The target was the plasmid stabilization system protein ParE from Flavobacterium.

Target sequence: MRKLVLTTLARENLKDVFEFIEAEFGVNSRVKFANKVSKSLNLIVKNPELFPKSELNIRIHKCVITKQSTLYYTYTIKEIKVLSVFDTRQNPSKIKKFI

Starting nanobody, numbered sequentially along the chain: DVQLVESGGGLVQPGGSLRLSCAASGRTFSSYSYGWFRQAPGKEREFVVAINSYGLIIDAVSLEGRFTISRDNAKNTVYLQINSLRPEDTAVYYCASSRSDPFFKVGDEGEWDYWGQGTLVTVSS

Here is the predicted structure of the unmutated complex.
Amino acid sequence: MRKLVLTTLARENLKDVFEFIEAEFGVNSRVKFANKVSKSLNLIVKNPELFPKSELNIRIHKCVITKQSTLYYTYTIKEIKVLSVFDTRQNPSKIKKFI
Amino acid sequence: DVQLVESGGGLVQPGGSLRLSCAASGRTFSSYSYGWFRQAPGKEREFVVAINSYGLIIDAVSLEGRFTISRDNAKNTVYLQINSLRPEDTAVYYCASSRSDPFFKVGDEGEWDYWGQGTLVTVSS
Repeated sequence: MRKLVLTTLARENLKDVFEFIEAEFGVNSRVKFANKVSKSLNLIVKNPELFPKSELNIRIHKCVITKQSTLYYTYTIKEIKVLSVFDTRQNPSKIKKFI
Repeated sequence: DVQLVESGGGLVQPGGSLRLSCAASGRTFSSYSYGWFRQAPGKEREFVVAINSYGLIIDAVSLEGRFTISRDNAKNTVYLQINSLRPEDTAVYYCASSRSDPFFKVGDEGEWDYWGQGTLVTVSS
């Protein structure tokens, strides 16, 4: 079974999105979002080829979590590596960190 | 330091359910990640499920949702609900916690800072 690893950037991205959602829409909305992220990650671990490849790099896969949130990952035989998470509701200047 | 004490293990019949508890003490509970591991007789310890402070849950795919983690920050307690118990679920179940970012390698034991002593679950007719 592949290990799931989040890069430092991906962990910061998720933290920021969780905190934004909780502040703007409350704890209930943050919990619902966490469940969607959880489901997406578990699907990726089960079948890393399930989601399409990114336009930017054919080795990077793109998983749409919600209309606003997209997760980017790569994988090897041994691990799934989550590279970044992008959310359109956040400051546009953060887009450069996701790419 | 964090101390973790598991409880709720015991003998159950196949198809039954069991809820394990992990009481945490000594440190702020709410910012830590918690996970459950298990070790069956003669096997290596394996990852079951983990939860972080934001409610993100990662579970072992092979367990197909029969294992549900939850946390109660007011009680400093983590739970593992085990449903549809099978004989192969017989194991010592360990609670673990991590001080750091909960999105690390959740299946890697080296990423977990604190461990309980374990509680035995036996599934037999």

None of these binders was made or assayed; all structures and binding effects are predictions.

The first design put I58->Y into CDR2 of the starting nanobody, the initial reference. I58 had packed against the target's L4 and L41. Predicted affinity was much lower, and the mutation was dropped. The variant could not be placed reliably on ParE, perhaps because a large, polar-tipped ring fitted poorly against the two leucines.

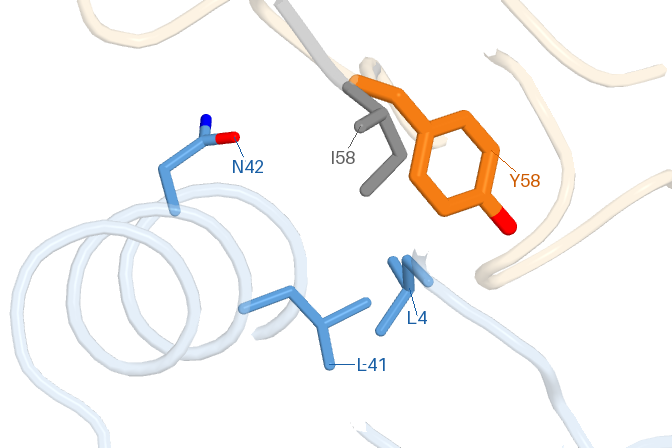
I58->Y overlaid on the reference pose, with the old side chain gray, the new one orange and target residues L4, L41 and N42 blue. These views use one predicted model apiece and draw its polar contacts as dashes; only those that persist from model to model count as bonds in the text.

Design 2 combined Y54->F + S98->A + F104->V. In CDR2, Y54 had lain against the target's K15, F18, E19 and R30, with a hydrogen bond to E19 and a backbone hydrogen bond to R30. In CDR3, S98 had no steady contact, and F104 grazed the target's L4 and R11. The design underperformed the reference badly in silico and gave no dependable pose. Losing the hydroxyl that could bond to E19 was a plausible cause, though it was not isolated.

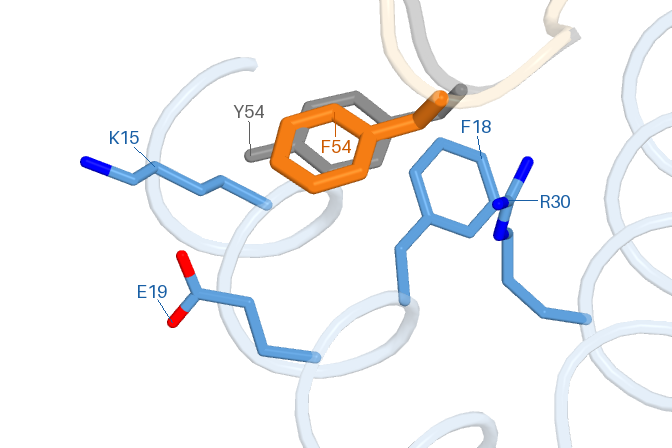
Y54->F beside target residues K15, F18, E19 and R30.

Design 3 made G55->I at a CDR2 glycine that lightly touched the target's R30, A34 and S38. The mutation was predicted to be strongly deleterious. No clear binding mode emerged; a branched, nonpolar side chain may have been awkward so near this partly polar helix surface.

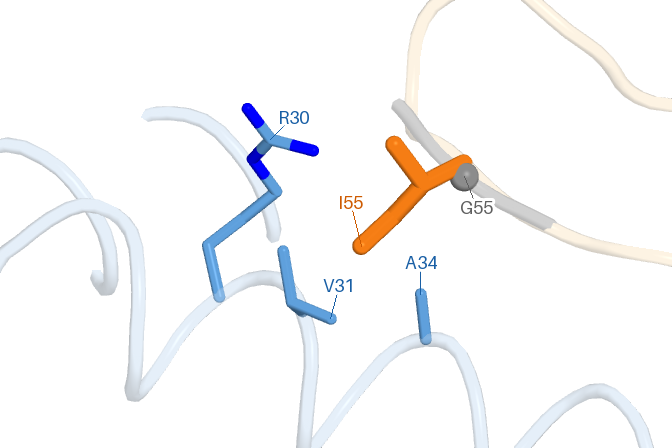
G55->I overlaid on the reference pose near target R30, V31 and A34.

Design 4 carried I57->T + I58->E + F104->Y. I57 had made a backbone hydrogen bond to target S38, I58 had rested on L4 and L41, and F104 had brushed L4 and R11. The set was expected to reduce affinity. Its pose was uncertain, but placing a carboxylate against two leucines was a likely cost.

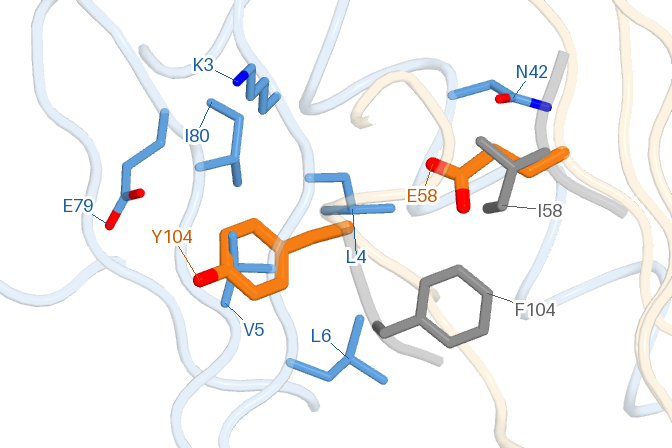
F104->Y and I58->E overlaid on the reference pose, with target residues including L4, V5, L6 and N42.

In design 5, Y54->N + D101->N + G110->K replaced the tyrosine lying on target K15, F18, E19 and R30, a CDR3 aspartate that grazed target R11, and a glycine without steady contact. Predicted affinity fell sharply, and the model found no trustworthy placement. Asparagine was probably too small to cover the tyrosine's patch, although the other mutations may have contributed.

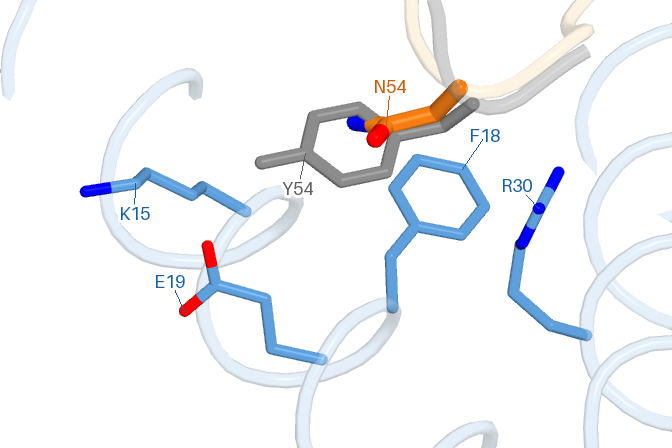
Y54->N overlaid on the reference pose among target K15, F18, E19 and R30.

Design 6, Y54->I + F103->Y, changed the same tyrosine and a CDR3 phenylalanine that sat against the target's R11 and L14. It underperformed by a wide margin in silico, leaving the starting nanobody as the reference. Without a reliable pose, the cause could have been the missing ring and hydroxyl at 54, the added hydroxyl at 103, or both.

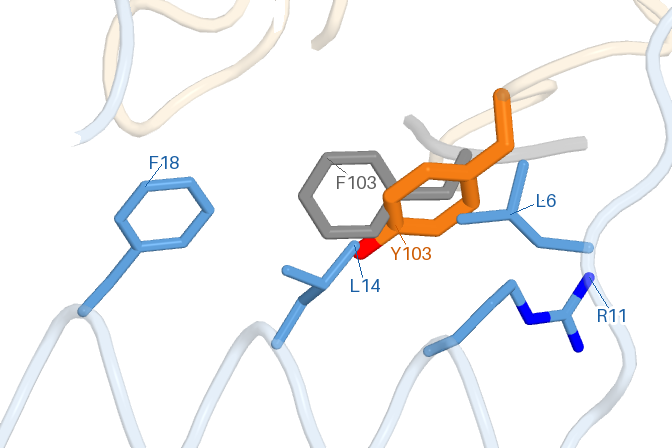
F103->Y overlaid on the reference pose near target L6, R11, L14 and F18.

Design 7 paired I57->H + K105->R. I57 had offered only its backbone bond to target S38, while K105 in CDR3 had leaned on target V5. Predicted affinity was much higher, and this became the reference. H57 packed against the target's N35 and S38, hydrogen-bonded to S38, and made backbone bonds to S38 and N42. R105 only skimmed target L4 and V5, and the binder's F103 stopped packing on R11. The added polar contacts may have helped in this setting, but neither mutation was tried alone.

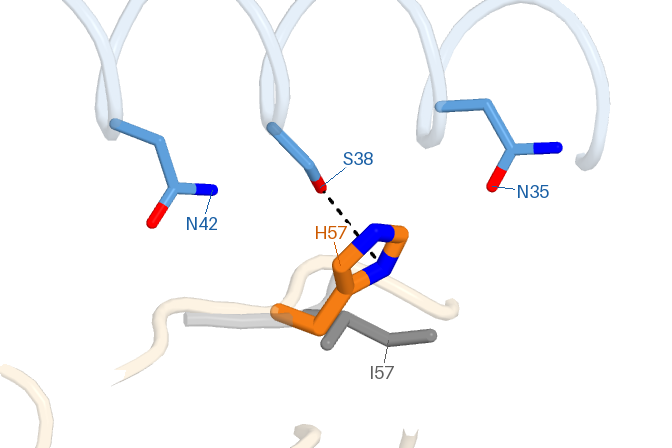
I57->H with target residues N35, S38 and N42.

Design 8 applied H57->I + D101->N + D108->H. H57 had engaged the target's N35, S38 and N42, D101 had grazed R11, and D108 had no steady partner. The combination was predicted to be strongly deleterious and was discarded. The nanobody adopted a different pose, in which N101 hydrogen-bonded to target N35 and S38 while I57 and H108 made no lasting contact. That rearrangement could not be assigned to any one mutation.

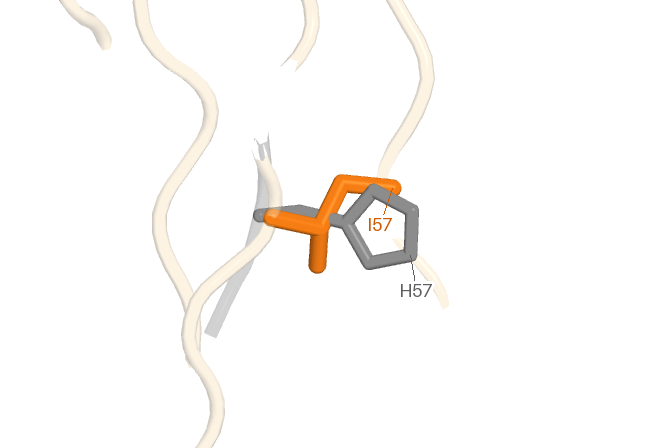
H57->I, with the reference binder laid onto the variant's pose.

Design 9 introduced S53->G + G55->E + F104->G. In CDR2, S53 had brushed target R30, and G55 had brushed R30, A34, N35 and S38; F104 had packed against R11. It outperformed the reference in silico and replaced it. The new residues touched ParE only lightly, G53 at R30, E55 at its predecessor's neighbours plus V31, and G104 at V5, L6 and R11. Elsewhere, binder D59 gained a hydrogen bond to target N42, D101 packed on R11, and F103 bonded backbone to backbone with L6. Glycine at 104 may have let CDR3 settle along the target's strand, though its share was not isolated.

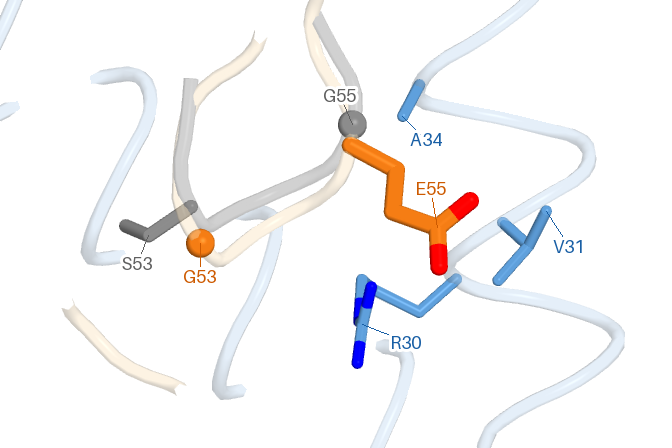
G55->E and S53->G near target R30, V31 and A34.

Design 10 made G53->E + I58->A + R105->D. G53 had grazed target R30, I58 had covered L4 and L41, and R105 had formed a salt bridge with E79. The set was expected to reduce affinity greatly. E53 still grazed R30, A58 merely brushed N42, and D105 packed and formed a salt bridge with target K3. Binder H57 lost its N35 packing and a bond to S38, and framework V61 left target K46. The new ion pair probably could not repay the lost packing.

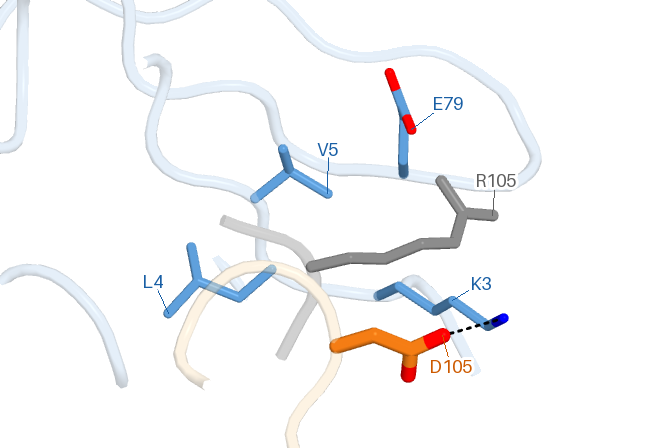
R105->D with target residues K3, L4, V5 and E79.

In design 11, H57->T + S100->K altered the histidine on target N35 and S38 and a CDR3 serine with no steady contact. Predicted affinity was lower than the reference's. T57 kept the hydrogen bonding to S38 but not the packing, and K100 found no partner. Binder V61 lost target K46, and binder V106 lost its packing and backbone bond with target L4, losses that may have mattered more than the local ones.

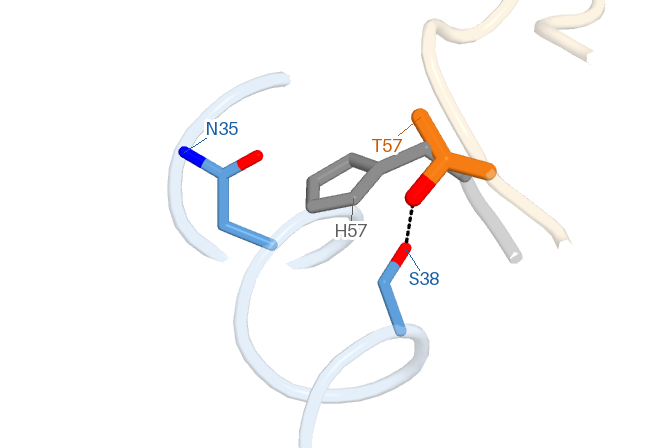
H57->T beside target N35 and S38.

Design 12 was G104->D + R105->D. G104 had lightly touched the target's V5, L6 and R11, and R105 had paired with E79. It underperformed the reference heavily in silico. D104 packed on R11 and D105 formed a salt bridge with target K3, but binder V106 again lost its hold on L4. Matching the target's positive charges apparently did not compensate for disturbing the strand pairing.

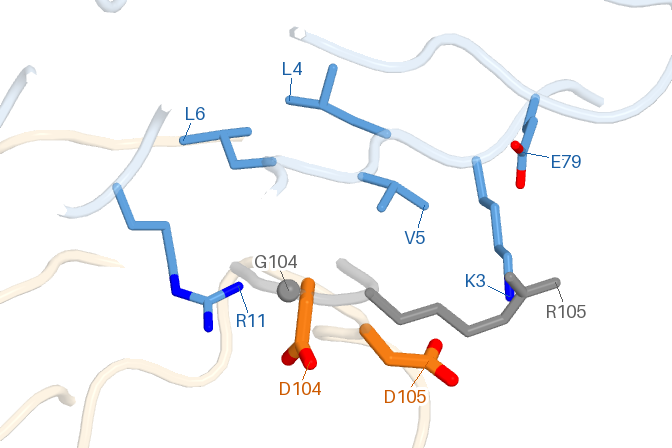
G104->D and R105->D with target residues including K3, L4, R11 and E79.

Design 13 made Y54->P alone, at the ring that lay on target K15, F18, E19 and R30. The mutation was predicted to be highly deleterious, and no credible pose remained. Proline lacks the ring, the hydroxyl and a backbone NH, and it may also have bent CDR2.

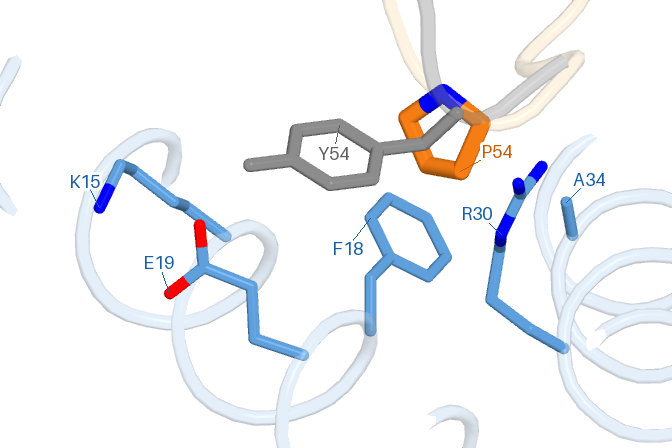
Y54->P overlaid on the reference pose near target K15, F18, E19, R30 and A34.

Design 14 combined H57->T + F103->M + G104->V. H57 had contacted target N35 and S38, F103 had bonded to the backbone of L6, and G104 had skimmed V5, L6 and R11. Predicted affinity dropped far below the reference's. T57 still bonded to S38 and V104 packed on R11, but M103 only brushed L4 and L6. Binder V106 lost its packing and backbone bond with L4, and binder L56 left target F18. Loosening of CDR3 from the strand was a likely contributor.

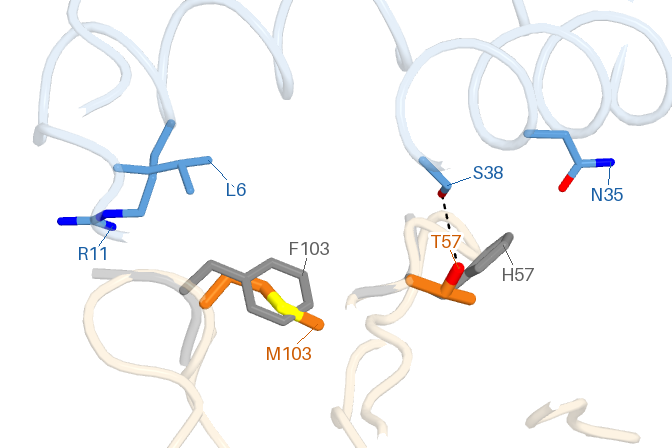
H57->T and F103->M with target L6, R11, N35 and S38.

Design 15 made H57->I alone, at the histidine that packed on target N35 and S38 and hydrogen-bonded to S38. This was expected to enhance affinity, and the design became the reference. I57 kept only the backbone bond to S38, so its contacts did not explain the gain. The contrast with design 8 suggested that the accompanying mutations or the different background had mattered there.

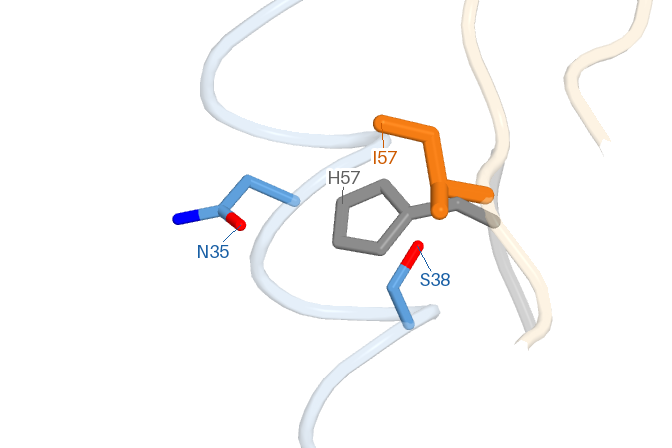
H57->I beside target N35 and S38.

Design 16 paired I58->P + D108->E. I58 had rested on target L4 and L41, whereas D108 had no steady contact. The design underperformed severely in silico and could not be positioned with confidence. Proline probably gave up the leucine packing and distorted CDR2, though an effect of E108 was not excluded.

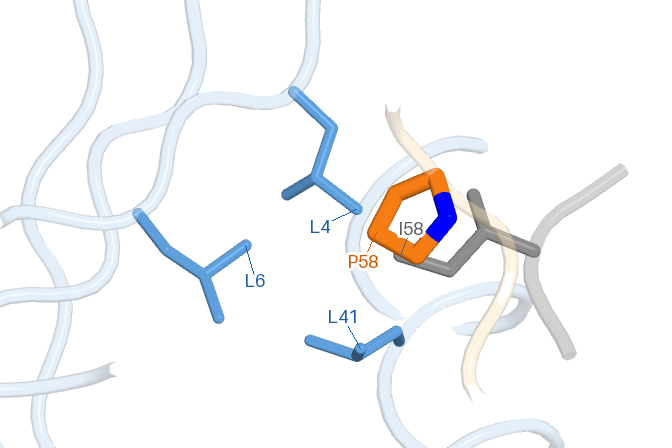
I58->P with target residues L4, L6 and L41.

Design 17 carried G53->S + Y54->N + G104->F. G53 had grazed target R30, Y54 had covered K15, F18, E19 and R30, and G104 had by now formed a backbone bond with L6. Predicted affinity was much lower, and the pose was unresolved. Removing the tyrosine and restoring bulk beside the strand were both plausible causes.

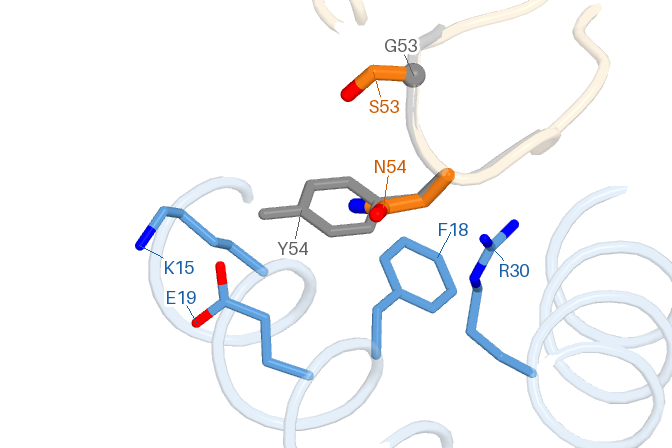
Y54->N and G53->S overlaid on the reference pose near target K15, F18, E19 and R30.

The best overall was design 15, which far outperformed the start in silico and had a confidently modelled interface. Its net mutations were S53->G + G55->E + F104->G + K105->R.

Final sequence: DVQLVESGGGLVQPGGSLRLSCAASGRTFSSYSYGWFRQAPGKEREFVVAINGYELIIDAVSLEGRFTISRDNAKNTVYLQINSLRPEDTAVYYCASSRSDPFGRVGDEGEWDYWGQGTLVTVSS

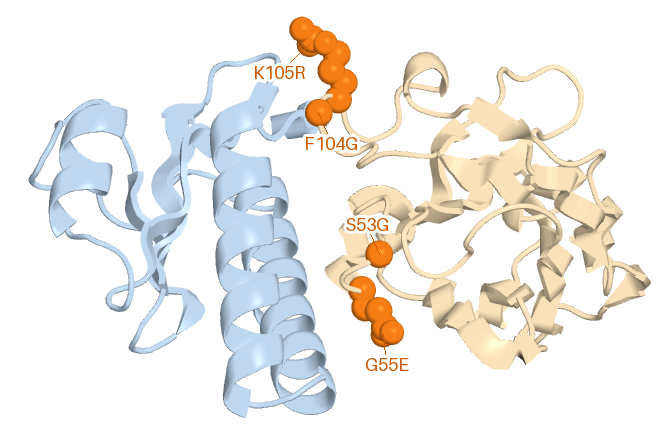
The final complex, with ParE pale blue, the nanobody pale orange and side chains that differ from the start as orange spheres.

The predictions favored a binder that held ParE's helices with CDR2 and its N-terminal strand with CDR3. In CDR2, that meant tyrosine at 54, covering target K15, F18, E19 and R30 and bonding to E19, and aliphatic side chains at 56, on F18, V37 and S38, and at 58, on L4 and L41. Position 57 supplied a backbone bond to target S38, with isoleucine preferred to histidine in the final background. Binder D59 bonded to target N42, and framework V61 packed on M1, V45 and K46.

In CDR3, the models favored backbone pairing of F103 and G104 with target L6 and of V106 with L4, supported by D101 on target R11 and R105 on V5. They disfavored isoleucine at 55 and every design that replaced Y54 or I58, put a side chain back on G104, or placed aspartate at 105, although most of that evidence came from combined mutations.